# Side-chain chemistry at a nanobody interface with lysozyme

This site on lysozyme poses a mixed chemical problem. Aromatic and aliphatic side chains on its helices lie close to arginines and aspartates, so a binder has to cover a nonpolar surface while accommodating charges of both signs. The binder here is a nanobody of 112 residues. All structures and binding outcomes described are computed rather than measured.

Target sequence: MTLDQITDYALRPAMALLPARMDTSEARCMLLAIGLQESRFVHRRQIGGPARGFWQFEKGTPASRGGVWGVFLHAASRDWLTALCRARGVAVDPDAIHAALEHDDVLAAGVARLLLWTDPKALPPVGETNAAWALYLRTWRPGKPKPDSWPTLYQQAVAAVRARADRSATHVAAMD

Starting nanobody sequence: EVQLVESGGGLVQAGGSLRLSCVASGITISDALLAWYRQPPGNERDWVATIWRDIKFYADSVKGRFTVSRDNAKNTLYLQMNSLEPEDTATYYCWDTDRDIWGQGTLVTVSS

Modelled complex:
Amino acid sequence: MTLDQITDYALRPAMALLPARMDTSEARCMLLAIGLQESRFVHRRQIGGPARGFWQFEKGTPASRGGVWGVFLHAASRDWLTALCRARGVAVDPDAIHAALEHDDVLAAGVARLLLWTDPKALPPVGETNAAWALYLRTWRPGKPKPDSWPTLYQQAVAAVRARADRSATHVAAMD
Amino acid sequence: EVQLVESGGGLVQAGGSLRLSCVASGITISDALLAWYRQPPGNERDWVATIWRDIKFYADSVKGRFTVSRDNAKNTLYLQMNSLEPEDTATYYCWDTDRDIWGQGTLVTVSS
């Protein structure tokens, strides 16, 4: 899927189910960049492994506090995860949520947004490539980070967010 | 100051039952995310059960045998353990997940 399709079909519907303050250019940049890094927005299922959805969530465990369990266990995200699941018709159950991430991109985007919400720091300003990488590492904690791809993928996400902001403004050629 | 105090541990025969209690002070437990963990001798702490509001989760190894509950009036978390097995032998801890506060533990020994 293209970044515009992900924005229209996953990010915007997910953000509509969350508080308005969670929907920022900074958040959209992070979600697009992480999705590109994790799946290229091509794969929703890890072959031979436990990761599911475009943001490649594992179920996690209560002990590891990772994955879906981590979003549930964190006080800042727990109530919003509950509301999100109810809106998507998914039981508030890490097993049910994890299974649904493979087929519900709106739920997957919302869970990914809530994982970023658990981080105590403000989201990096749009274009801050190194700060965005650090946030990704803190929140997704990839077992084998691939830093060489990040600058290119992050810049694609930034370009997509900026292009949509320009289209949303009233300054387009249609004024003629 | 928040404190969690476990009790109800002891020696029990395989197939028996015990009820553990965790009395909380310094917090109201009605909206807390609370968990039971256990540490078998010489091993890491393992998750047993979690309760938040009316939502309960169990480790696969205890499903159908253990029940977590709470009494808000007594500010107490419970773990009902039925059909106990020797593998359930451990020190059992309650945990306030949001505050990262652990109790001191109560020892459960299941003899064969």

Numbering is sequential along each chain and follows no antibody scheme. In the starting model, binder residues from CDR1, CDR2 and the framework cover target Trp69, Phe72 and Leu73, while binder Arg53 and Asp98 pair with target Asp79 and Arg78, respectively. Each round makes one mutation in the incumbent, the best design so far, and compares the two.

## Round 1: asparagine in place of Asp98

Binder Asp98, in CDR3, forms a salt bridge with target Arg78. Asparagine keeps its shape but removes its charge. With this mutation, binding is expected to decrease relative to the incumbent.

The variant cannot be placed reliably on the target, so its contacts are unknown. Loss of the charge pair is the likely cause, and Asp98 stays.

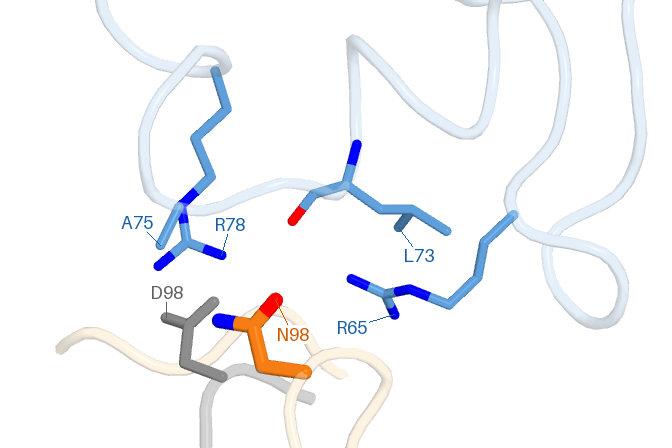
Asparagine (orange) in place of binder Asp98 (gray), with target Arg65, Leu73, Ala75 and Arg78 in blue. Dashes in these pictures mark polar contacts in a single prediction; only those that persist from model to model count as bonds in the text.

## Round 2: tyrosine in place of Asp98

Tyrosine replaces the same binder carboxylate, the partner of target Arg78, with a large neutral ring. The substitution reduces predicted affinity for the target.

Again no dependable binding geometry emerges. Aromatic rings can stack against arginine, but that option apparently does not replace the salt bridge here, and the incumbent stands.

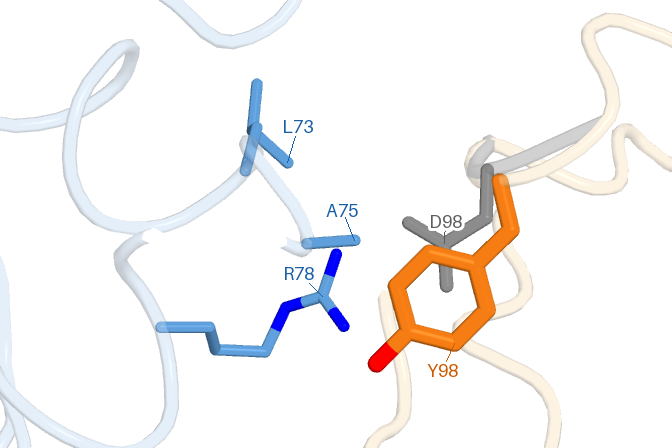
Tyrosine in place of binder Asp98, superposed on the earlier design's pose, with target Leu73, Ala75 and Arg78.

## Round 3: glycine in place of Leu33

Binder Leu33, in CDR1, rests against target Phe72, Leu73 and Arg78. Glycine removes its side chain altogether. Our model suggests that this mutation hinders recognition of the target.

The variant's position on lysozyme is uncertain. Glycine probably leaves nonpolar surface uncovered and may also loosen the loop. Leucine is retained.

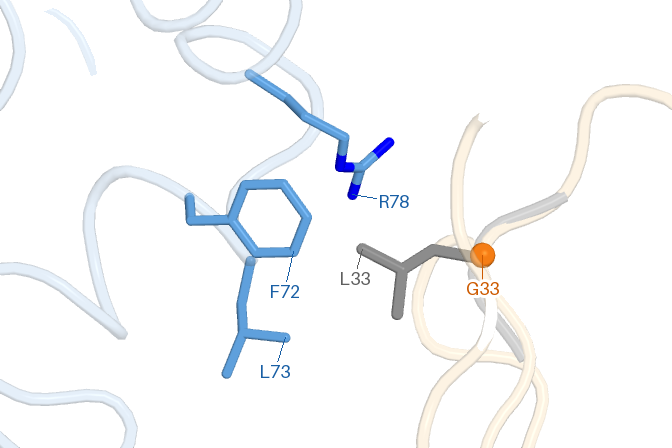
Glycine in place of binder Leu33, overlaid on the earlier design's pose, with target Phe72, Leu73 and Arg78.

## Round 4: tyrosine in place of Leu33

Tyrosine adds bulk and a hydroxyl group where binder Leu33 meets target Phe72, Leu73 and Arg78. The computed effect on binding is unfavorable.

No well-defined complex results, and the mutation is dropped. The rigid ring may be too large for the space. Together with the glycine result, this suggests that the position suits an intermediate size.

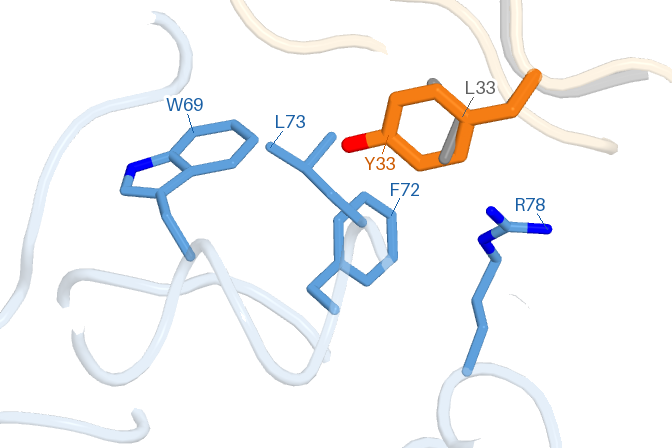
Tyrosine in place of binder Leu33, superposed on the earlier design's pose, with target Trp69, Phe72, Leu73 and Arg78.

## Round 5: serine in place of Thr97

Binder Thr97, in CDR3, only grazes target Arg65 and Leu73. Serine keeps its hydroxyl and lacks its methyl group. For this variant, binding is expected to stay about level with the incumbent.

Ser97 forms a hydrogen bond to the backbone of target Leu73. That bond may do little more than offset the cost of shedding water and losing the methyl group. Threonine remains.

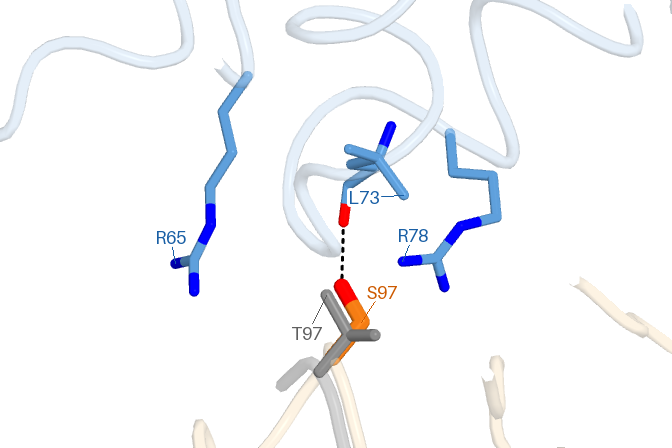
Serine in place of binder Thr97, with target Arg65, Leu73 and Arg78.

## Round 6: phenylalanine in place of Trp95

Binder Trp95, in CDR3, makes marginal contact with target Arg65. Phenylalanine offers a smaller aromatic side chain with no hydrogen-bond donor. The substitution greatly enhances predicted affinity, and the variant becomes the incumbent.

Phe95 touches Arg65 just as lightly, so direct contacts do not explain the gain. One possibility is that the smaller ring lets CDR3 settle more comfortably against the target.

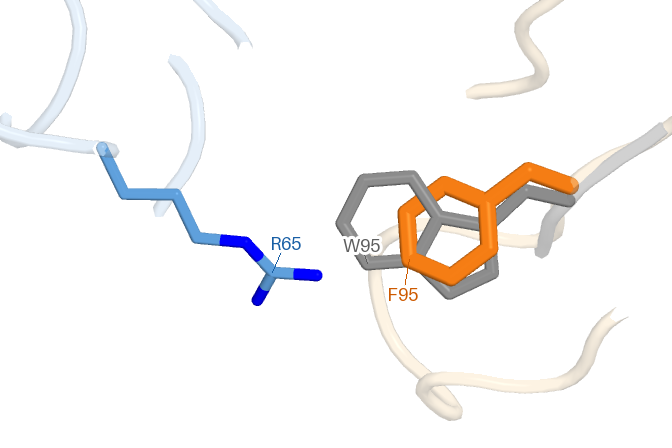
Phenylalanine in place of binder Trp95, with target Arg65.

## Round 7: isoleucine in place of Leu33

Binder Leu33 still lies against target Phe72, Leu73 and Arg78. Isoleucine has the same volume but branches closer to the backbone. Our model suggests that this mutation strongly hinders recognition.

Ile33 meets the same target residues, which leaves the loss unexplained by its partners. Its shape may fit poorly in this particular design, and it is not kept.

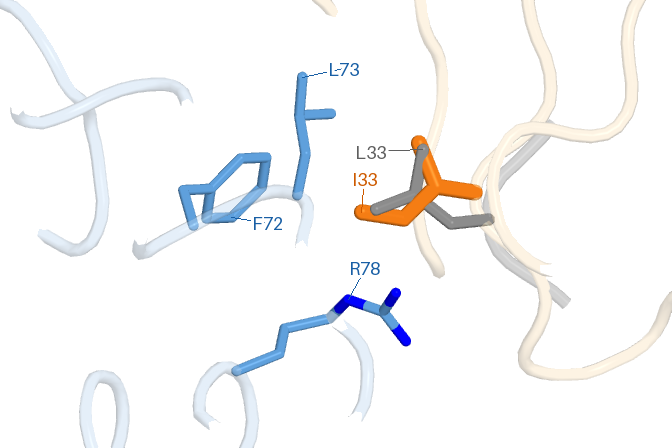
Isoleucine in place of binder Leu33, with target Phe72, Leu73 and Arg78.

## Round 8: threonine in place of Asp100

Binder Asp100, in CDR3, brushes target Arg65. Threonine makes the position neutral and branched. Its predicted effect on binding is unfavorable.

Thr100 has no persistent contact with the target. The aspartate may attract Arg65 without a close salt bridge, or may support the loop's conformation. The incumbent keeps Asp100.

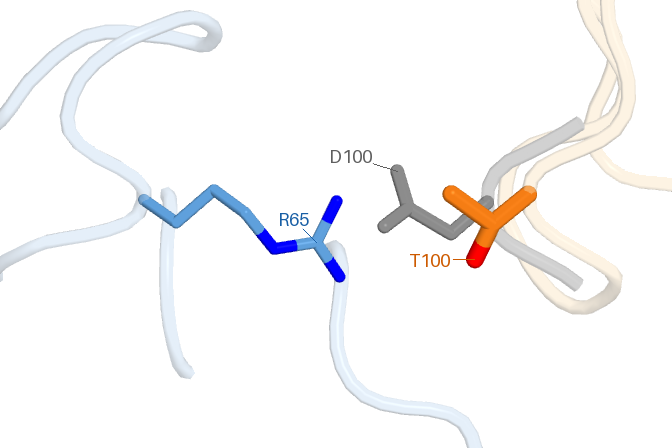
Threonine in place of binder Asp100, with target Arg65.

## Round 9: leucine in place of Thr97

In the incumbent carrying Phe95, binder Thr97 sits against target Leu73. Leucine presents a larger, wholly nonpolar side chain there. Once it is introduced, binding is expected to decrease sharply relative to the incumbent.

The model finds no trustworthy arrangement for this complex, and the mutation is discarded. Leucine plausibly crowds the site or covers polar groups to which it cannot hydrogen-bond.

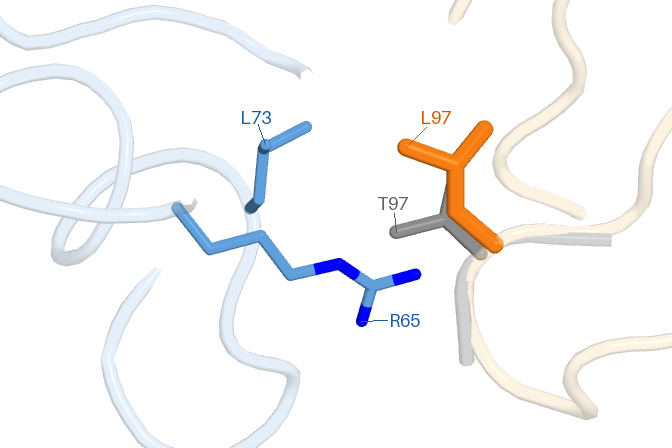
Leucine in place of binder Thr97, with target Arg65 and Leu73.

## Round 10: asparagine in place of Thr97

Asparagine puts an amide where binder Thr97 contacts target Leu73. The substitution enhances predicted affinity and is carried forward alongside Phe95.

Asn97 hydrogen-bonds to target Arg65 and to the backbone of Leu73. Serine, in an earlier background, bonds only to that backbone and brings no clear gain, while leucine has no polar group to offer. The amide's longer reach and its ability to engage Arg65 as well probably account for the difference.

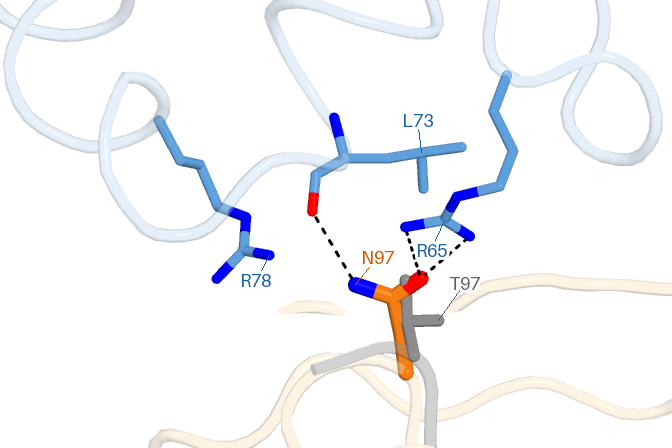
Asparagine in place of binder Thr97, with target Arg65, Leu73 and Arg78.

## Round 11: leucine in place of Phe57

Binder Phe57, in CDR2, nestles among target Trp69, Phe72, Asp93 and Pro94. Leucine is also hydrophobic, but smaller and not aromatic. The computed effect on binding is favorable, and this variant becomes the incumbent.

Leu57 keeps the same partners. Elsewhere, binder Trp52 gains contact with target Asp79 relative to the preceding design, and binder Ile55 reaches target Phe72. The smaller side chain may let CDR2 seat more closely. Binder Asp60 also comes near target Asp95, a potential repulsion that appears to be outweighed.

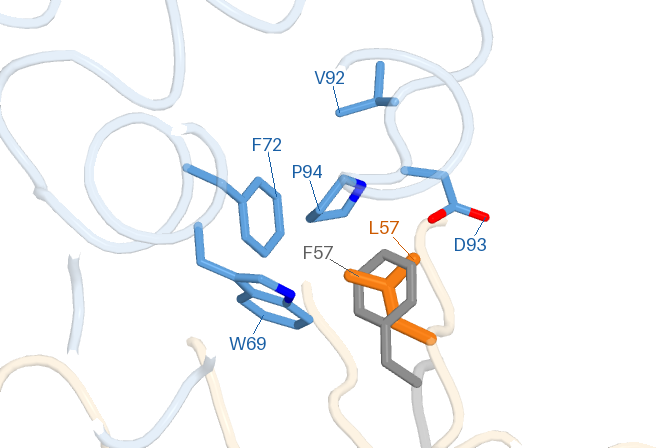
Leucine in place of binder Phe57, with target Trp69, Phe72, Val92, Asp93 and Pro94.

## Round 12: glutamate in place of Ile55

Binder Ile55, in CDR2, now leans on target Phe72 and Val92. Glutamate brings a flexible, negatively charged side chain to this position. For this variant, binding is expected to decrease relative to the incumbent.

Glu55 still touches Val92 but loses Phe72. Reduced nonpolar contact and the cost of partly desolvating a carboxylate are likely reasons. Isoleucine stays.

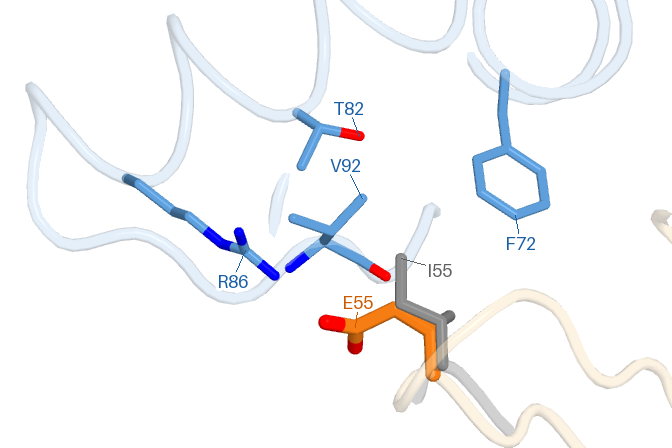
Glutamate in place of binder Ile55, with target Phe72, Thr82, Arg86 and Val92.

## Round 13: isoleucine in place of Leu33

Isoleucine again replaces binder Leu33, the neighbor of target Phe72, Leu73 and Arg78, now in a design that also carries Asn97 and Leu57. The substitution is roughly neutral with respect to predicted affinity, and the incumbent is unchanged.

Ile33 keeps Leu73 and Arg78 but loses Phe72, while binder Asn97 gains packing against target Leu73. These changes may offset each other. The contrast with round 7 shows that a mutation's predicted cost can depend on the rest of the binder.

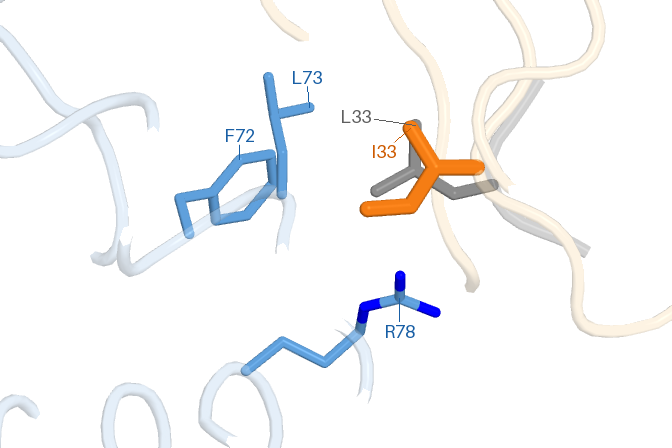
Isoleucine in place of binder Leu33, with target Phe72, Leu73 and Arg78.

## Round 14: asparagine in place of Asp98

Binder Asp98 still forms its salt bridge with target Arg78, and asparagine neutralizes it in the current background. Our model suggests that this mutation hinders recognition of the target.

Asn98 makes only glancing contact with Arg78 and is not adopted. Every neutral replacement tried here fares worse, which supports the inference that the charge itself matters.

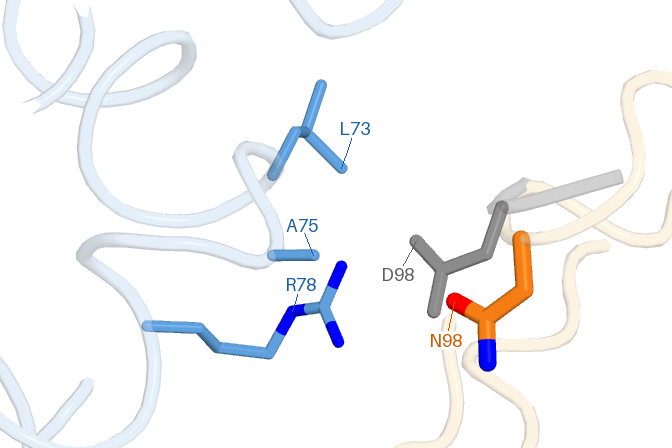
Asparagine in place of binder Asp98, with target Leu73, Ala75 and Arg78.

## Round 15: aspartate in place of Trp52

Binder Trp52, in CDR2, spreads across target Phe72, Arg78 and Asp79. Aspartate exchanges its broad ring system for a short acidic side chain. The predicted effect on binding is unfavorable.

Asp52 forms a salt bridge with Arg78, but it gives up the ring's packing and sits near the like charge of Asp79. The new ion pair apparently cannot repay these costs, and tryptophan is retained.

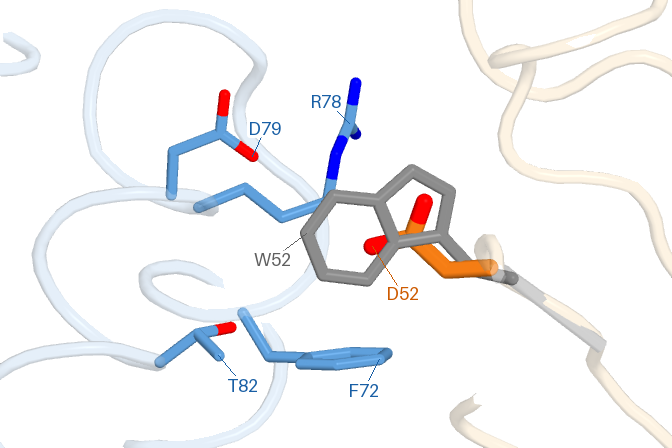
Aspartate in place of binder Trp52, with target Phe72, Arg78, Asp79 and Thr82.

## The resulting design and the preferences of the site

The best design is the incumbent from round 11, with leucine in place of Phe57, phenylalanine in place of Trp95 and asparagine in place of Thr97. Its predicted binding is far better than that of the starting nanobody, and its interface is modelled with confidence.

Final nanobody sequence: EVQLVESGGGLVQAGGSLRLSCVASGITISDALLAWYRQPPGNERDWVATIWRDIKLYADSVKGRFTVSRDNAKNTLYLQMNSLEPEDTATYYCFDNDRDIWGQGTLVTVSS

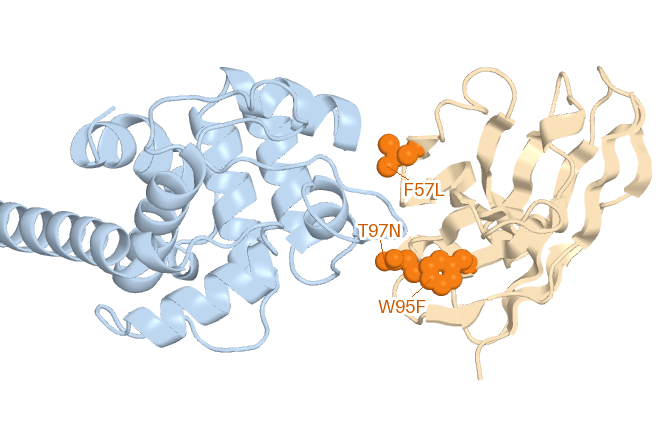
The whole final complex, with lysozyme in pale blue, the nanobody in pale orange and the side chains that differ from the start as orange spheres.

The predictions favor a hydrophobic cover over target Trp69, Phe72 and Leu73, supplied by binder Leu33, Trp52, Ile55 and Leu57. Medium aliphatic side chains suit positions 33, 55 and 57, and a broad aromatic ring suits position 52. Binder Trp47 extends this cover to target Pro62, while binder Arg53 and Lys63 form salt bridges with target Asp79 and Asp95, respectively, although no mutation tests these positions.

In CDR3, the predictions favor a carboxylate at position 98 facing target Arg78, and an amide at position 97 that bonds to target Arg65 and the Leu73 backbone. They also prefer phenylalanine to tryptophan at position 95 and aspartate to threonine at position 100, despite little direct contact at either.

The changes they disfavor in the binder are neutralizing Asp98 or Asp100, placing acids at positions 52 or 55, putting leucine at position 97, and using glycine or tyrosine at position 33, where even isoleucine is tolerated in only one of the backgrounds tried.